# Editing a minibinder against a DUF6984 family protein

A tryptophan lies on a strand at this binding site, with a loop phenylalanine and several acidic residues nearby. The target is a DUF6984 family protein from Flavobacteriaceae, and the binder has 69 residues.

Target: MEAKRDLKIEEYQLLENMLKELKEYDFNLNELKVVDMLDGGMGSLYIVNALKTREERKMNKAIIEKQFYDVDDVPISVSINIDTDGNLFELDIWRVDFNPIINFPKYP

Starting binder: MDEDIKKAIEAAEKGEKEKALEYLKEFAKKYSEKEARKILEKSFYKMSPREKSELRGYIPKLNELLKKQ

Predicted structure:
């Protein structure tokens, strides 16, 4: 199991840019801790919560979903999921052919 | 959606890990890696968020199986 860590700059930028398209959600990204998910190199992140463990939390929904493209033009689907309390839960990254991502998705 | 992928997801939902892996092995035997990747892409667009969640933990093993061909 991976240790929790701070967001990398590219992860912060992806979250920030996607979330800024939403008007009804206002999340503080400063000092977030994340855990790398074991998803075969796709780069998905679990987002740590100060009040509940991962086992106590349940996924609610994706609040935004966008499609990006890897360097070889294979689509990468990215969603930001919240838990049933409305807190950030996951950054979900899937290269649609199930291969590891080549490059981390970036906003144009 | 490919039948072995569908059955692997169904087994994973029931907590039947060995059964899920056997279906993924059957999928990997049927296709070259190139063919399998195209089928996986088509399956991705038909999977619900719950189905994706159930299959996610198996992706490292599935990729291992596909590369052995």
């Amino acid at each position: 199991m991976e240790a929790k860590r701070d967001l990398k700059i590219e992860e912060y930028q992806l979250l920030e840019n996607m979330l800024k398209e939403l008007k009804e959600y206002d999340f503080n990204l400063n000092e977030l801790k994340v855990v790398d998910m074991l998803d075969g190199g796709m780069g998905s992140l679990y987002i740590v919560n100060a009040l509940k463990t991962r086992e106590e939390r349940k996924m609610n929904k994706a609040i935004i979903e966008k499609q990006f493209y890897d360097v070889d033009d294979v689509p990468i689907s990215v969603s930001i999921n919240i838990d049933t309390d409305g807190n950030l839960f996951e950054l979900d990254i899937w290269r649609v052919d199930f291969n590891p991502i080549i490059n981390f998705p970036k906003y144009p | 959606m490919d039948e072995d992928i569908k059955k692997a997801i169904e087994a994973a939902e029931k907590g039947e890990k060995e059964k899920a892996l056997e279906y993924l092995k059957e999928f990997a035997k049927k296709y070259s890696e190139k063919e399998a990747r195209k089928i996986l892409e088509k399956s991705f667009y038909k999977m619900s968020p719950r189905e994706k969640s159930e299959l996610r933990g198996y992706i490292p093993k599935l990729n291992e199986l596909l590369k052995k061909q």

All structures and binding changes here are computed predictions, not laboratory measurements. Every edit is to the binder, whose starting sequence is the first running best.

## R37->N, Y45->M, N63->H

Q: What do these edits to helices 3 and 4 do?

A: They are computed to be strongly unfavorable. Binder R37, Y45 and N63 originally hydrogen-bond to target D97/N99, Q67 and F98, respectively. The mutant has no reliable placement, perhaps because asparagine lacks arginine's reach.

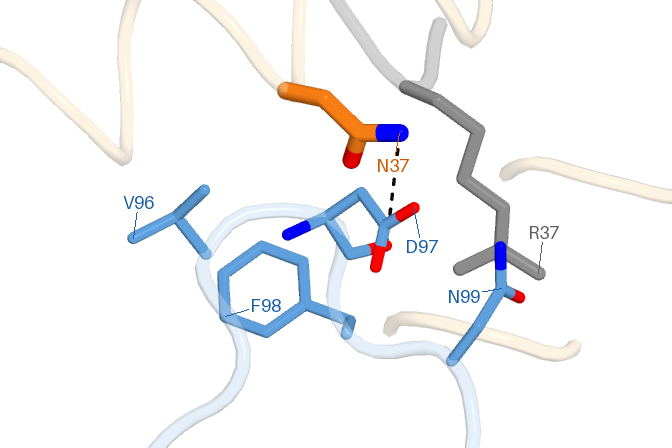
R37->N beside target D97 and N99, with the old side chain gray, the new orange and target residues blue. Each close-up shows one of several predicted models, with close polar atoms joined by dashes; the discussion ignores those that don't recur across predictions.

## R37->Q, R56->Y, N63->W

Q: How do glutamine and two aromatics fare?

A: The computed result is very unfavorable, with docking uncertain. Binder R56, on helix 4, forms a salt bridge with target D92, which neutral tyrosine cannot reproduce.

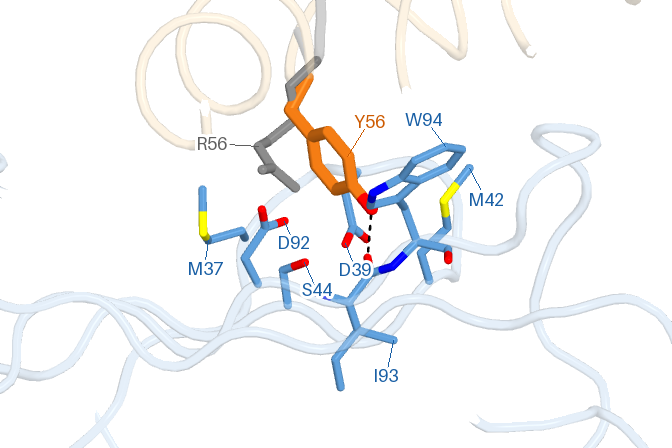
R56->Y near target D39, S44, D92 and W94.

## E33->R, R37->K, P60->F

Q: What follows from changing helix 3's charged residues and helix 4's proline?

A: A large unfavorable shift is computed, with no dependable pose. Binder E33 only grazes target N99, but P60 rests against target D39 and G40, where phenylalanine may be too bulky.

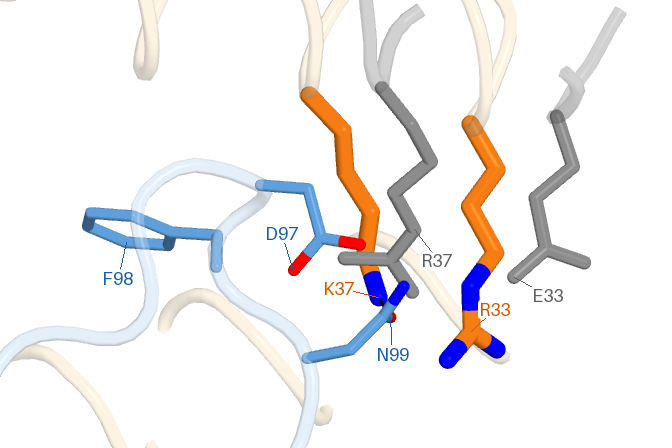
R37->K and E33->R near target D97, F98 and N99.

## M47->L, R50->H, I59->V

Q: What about two hydrophobic swaps and a histidine?

A: This mutant is computed to be favorable and becomes the running best. On helix 4, the smaller V59 keeps isoleucine's contacts with target D39, M42, W94 and F98. Binder loop residue 47 leaves target W94 and just brushes F98, while binder position 50 has no consistent partner before or after. These contacts do not explain the gain.

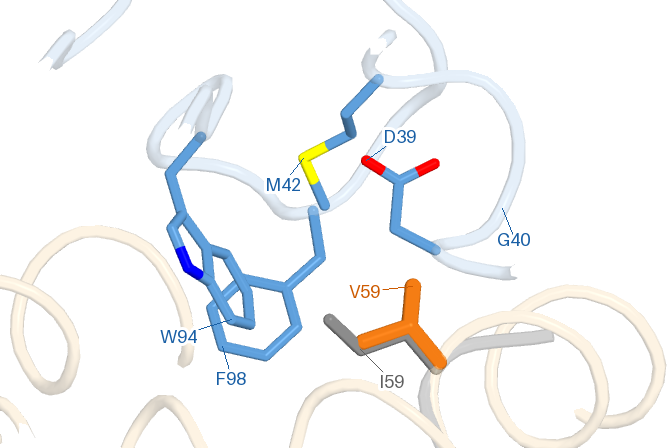
I59->V among target D39, M42, W94 and F98.

## R37->N, L40->M, F44->I

Q: How does helix 3 respond to these edits?

A: They are computed to be highly unfavorable, leaving the pose unresolved. Binder L40 meets target F98, and F44 covers target S77, W94, V96 and F98. Branched isoleucine may fit there less well than a flat ring.

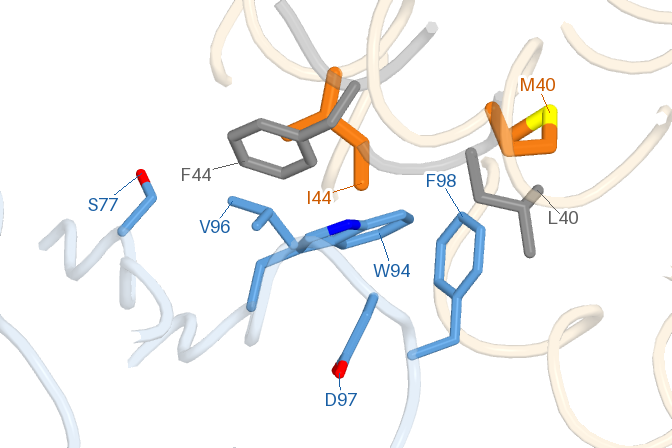
F44->I and L40->M near target W94, V96 and F98.

## F44->Q, Y45->R, N63->Q

Q: What happens with flexible polar side chains here?

A: The outcome is computed to be strongly unfavorable. Binder Q44 keeps most of the ring's contacts but loses target S77, binder R45 finds no steady partner, and binder R37 stops packing against target D97. New contacts, including binder Q63's hydrogen bond to the target G40 backbone, apparently cannot compensate.

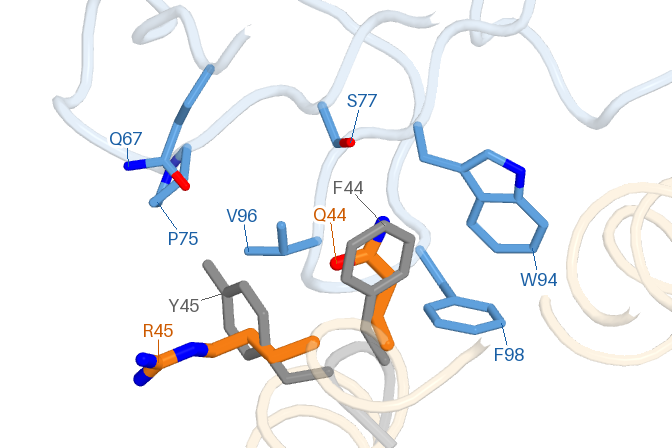
F44->Q and Y45->R near target Q67, S77 and W94.

## Y45->F, L55->R, R56->A

Q: What if tyrosine loses its hydroxyl and arginine moves back one position?

A: The set is computed to be very unfavorable, with no clear docking. Alanine cannot replace binder R56's salt bridges to target E90 and D92, and binder R55 puts charge where leucine meets target F98.

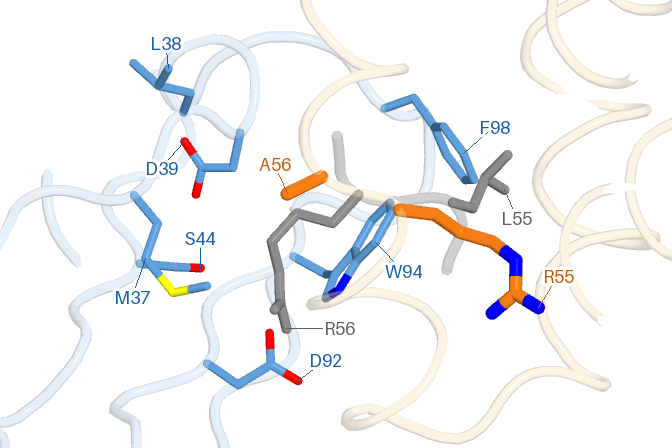
R56->A and L55->R, overlaid on the earlier pose, near target D92 and F98.

## R37->K, Y45->L, P60->A

Q: How do three charge-preserving edits fare?

A: Together they are computed to be sharply unfavorable. Binder K37 still hydrogen-bonds to target N99 but loses D97, suggesting that charge alone cannot replace arginine's forked tip. Binder A60 gives up target D39 and G40, and binder L45 makes no lasting contact.

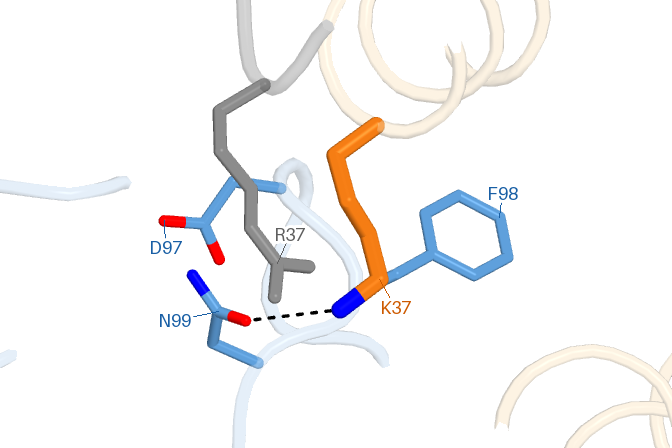
R37->K beside target D97, F98 and N99.

## E33->H, V59->Y, N63->V

Q: What do two rings and a valine bring?

A: Their computed effect is heavily unfavorable, and placement is uncertain. Tyrosine may crowd binder V59's niche by target M42, W94 and F98. Valine's side chain also cannot supply binder N63's hydrogen bond to the target F98 backbone.

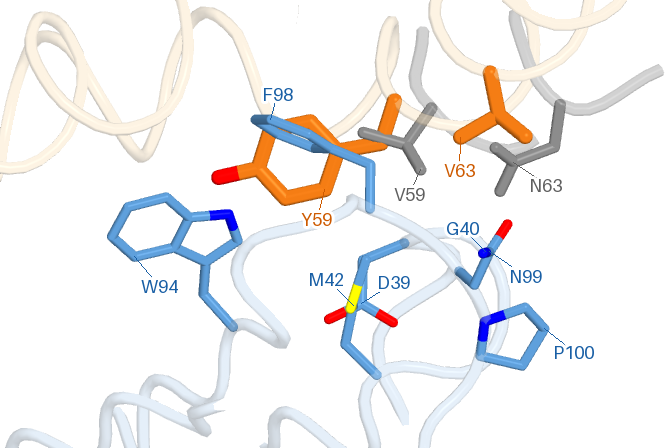
V59->Y and N63->V near target M42, W94 and F98.

## R37->E, K52->F, P60->G

Q: What comes of replacing two positive charges and the proline?

A: This is computed to be strongly unfavorable, with no trustworthy pose. Binder E37 may repel target D97, while glycine offers no side chain to rest against target D39 and G40.

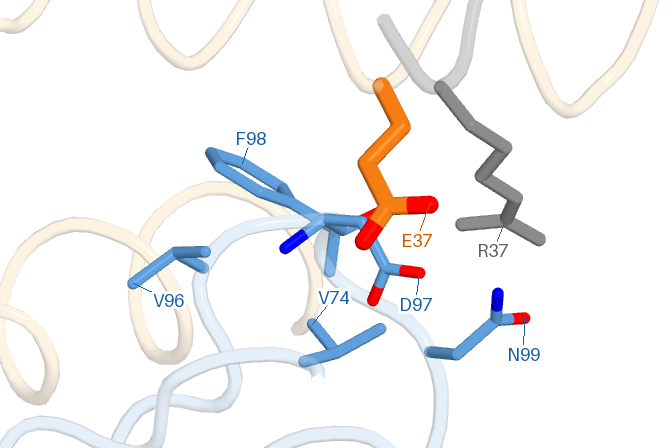
R37->E, overlaid on the earlier pose, near target D97 and N99.

## R37->W, L40->R, F44->T

Q: How does this new pattern on helix 3 perform?

A: It is computed to be highly unfavorable, and docking is unresolved. Binder L40 and F44 both contact target F98, a nonpolar surface that charged arginine and small threonine probably suit poorly.

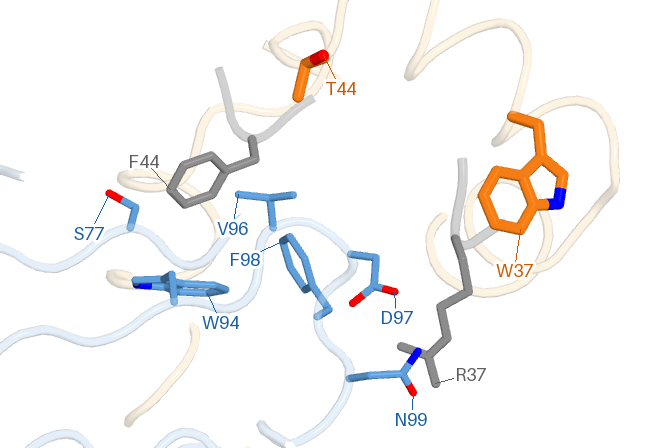
R37->W and F44->T, overlaid on the earlier pose, near target W94, D97 and F98.

## E33->D, L40->K, L55->F

Q: What if an acid shortens and two leucines change?

A: A very unfavorable result is computed, without a settled pose. Binder L40 and L55 reach target F98 from helices 3 and 4, so added charge or bulk may disturb their shared packing.

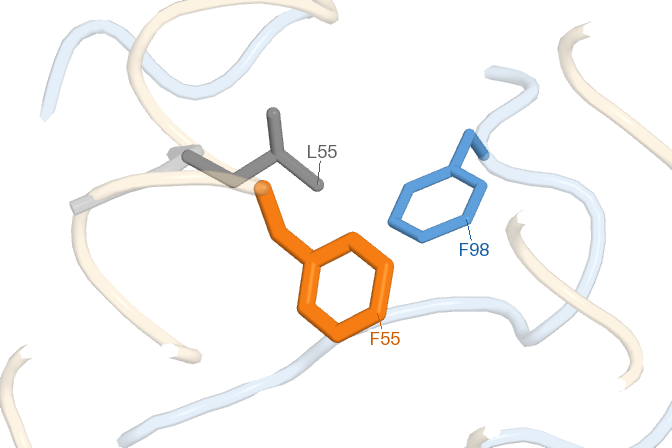
L55->F beside target F98.

## L47->R, K52->L, N63->G

Q: How do these loop and helix 4 edits compare?

A: They are computed to be far less favorable than the running best, with no reliable placement. Glycine removes binder N63's hydrogen-bonding amide and may loosen the helix. Leucine may also lie against target W94 differently from binder K52's long chain.

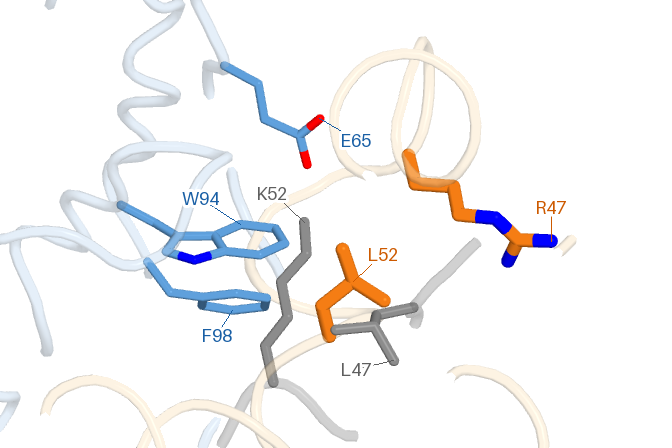
K52->L and L47->R near target E65, W94 and F98.

## R37->K, F44->L, R56->F

Q: What do lysine, leucine and phenylalanine do here?

A: The combination is computed to be severely unfavorable, its pose uncertain. Binder F56 cannot form salt bridges with target E90 and D92, a plausible cost, though either accompanying edit could contribute.

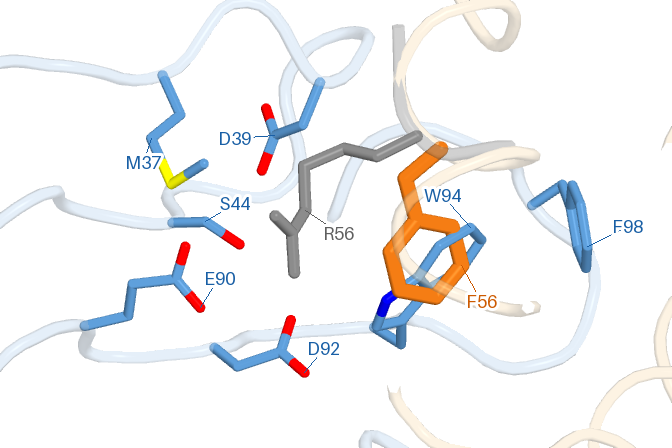
R56->F, overlaid on the earlier pose, near target D39, E90 and D92.

## F44->H, L47->F, P60->L

Q: What results from editing helix 3, the loop and helix 4 together?

A: The mutant is computed to be strongly unfavorable and lacks a dependable pose. The edits alter packing against target W94, F98 and the D39/G40 loop at once, so the cause cannot be isolated.

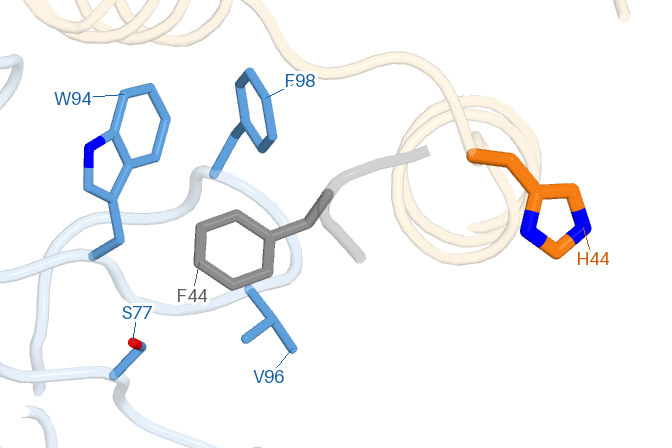
F44->H, overlaid on the earlier pose, near target W94, V96 and F98.

## L40->I, Y45->S, K52->S

Q: How do an isoleucine and two serines fare?

A: Their effect is computed to be very unfavorable, with docking unclear. Binder Y45 only skims the target, but binder K52 lies against target W94, probably beyond serine's reach. Isoleucine may also shift the fit against target F98.

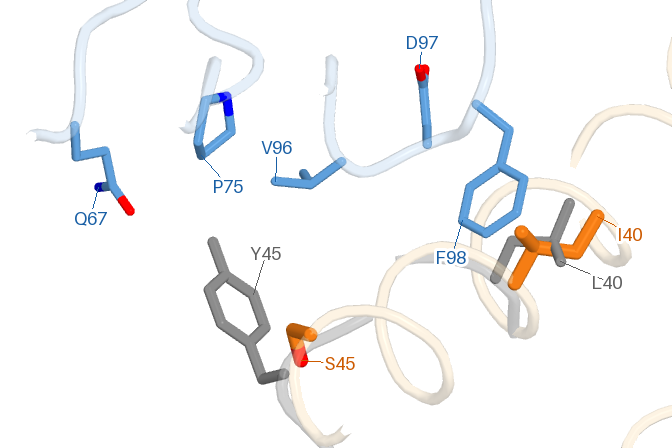
Y45->S and L40->I, overlaid on the earlier pose, near target Q67 and F98.

## S32->T, F44->H, E51->H

Q: How do a threonine and two histidines fare?

A: Computed to be favorable, this mutant becomes the running best. Binder H44 retains target W94 and V96, while binder positions 32 and 51 remain without steady partners. Binder K52 gains a hydrogen bond to target S77, and binder P49 and L55 gain packing against target A62 and W94, respectively. Since F44->H also appears in an unfavorable mutant, its companion edits evidently matter.

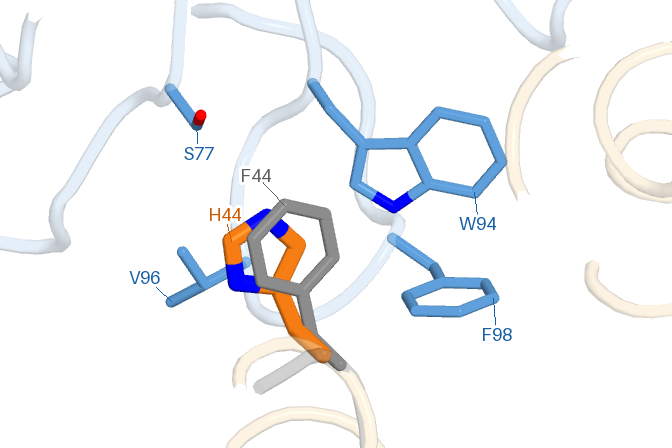
F44->H near target S77, W94, V96 and F98.

## K52->R, R56->D, V59->A

Q: What does a charge reversal do alongside two other helix 4 edits?

A: The change is computed to be strongly unfavorable. Binder D56 loses the salt bridges and sits near target D39 and D92, probably repelling them. Binder A59 no longer reaches target M42 or W94. A new salt bridge from binder R52 to target E65 apparently falls short of compensating.

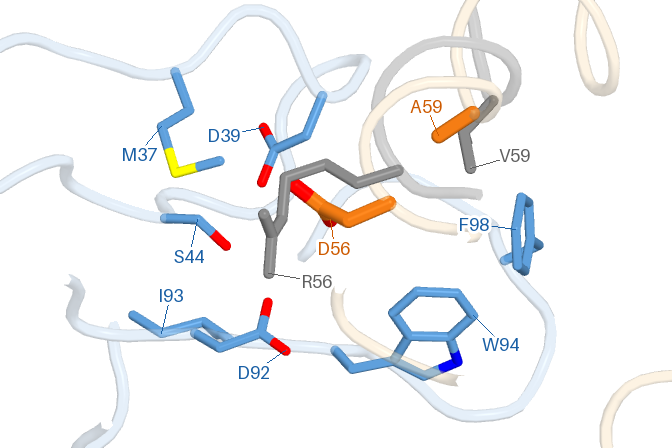
R56->D and V59->A near target D39, D92 and W94.

## The final design

The overall best carries S32->T, F44->H, M47->L, R50->H, E51->H and I59->V. It is computed to be far more favorable than the start, with a confidently modelled interface.

Final binder: MDEDIKKAIEAAEKGEKEKALEYLKEFAKKYTEKEARKILEKSHYKLSPHHKSELRGYVPKLNELLKKQ

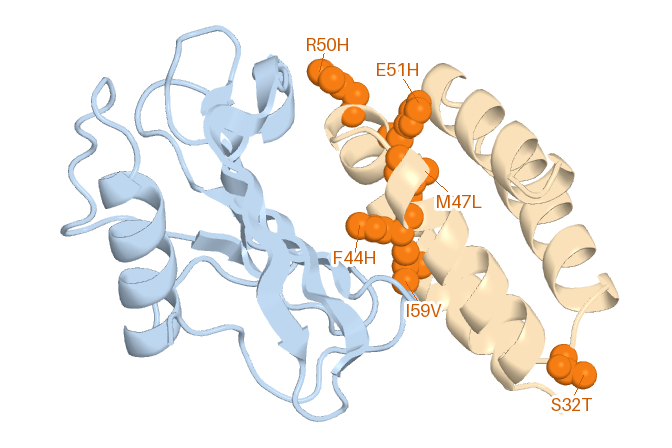
The final complex, with the target pale blue, the binder pale orange and changed side chains as orange spheres.

## What this target wants

The predictions favor compact hydrophobic packing around target W94 and F98, supplied by binder L40, L55, V59 and L62. A flat ring at binder position 44 and the long chain of K52 also cover target W94, while binder P60 fits against target D39 and G40.

Among polar groups, they favor binder R56 opposite target E90 and D92, binder R37 at target D97 and N99, and binder N63 at the target F98 backbone. In the final model, binder H50 also meets target M59 and hydrogen-bonds to the target N60 backbone.

They disfavor mutants that replace binder R37, R56, P60 or N63, or put charge at binder positions 40 or 55. Because every mutant combines several edits, these preferences for individual positions remain inferences.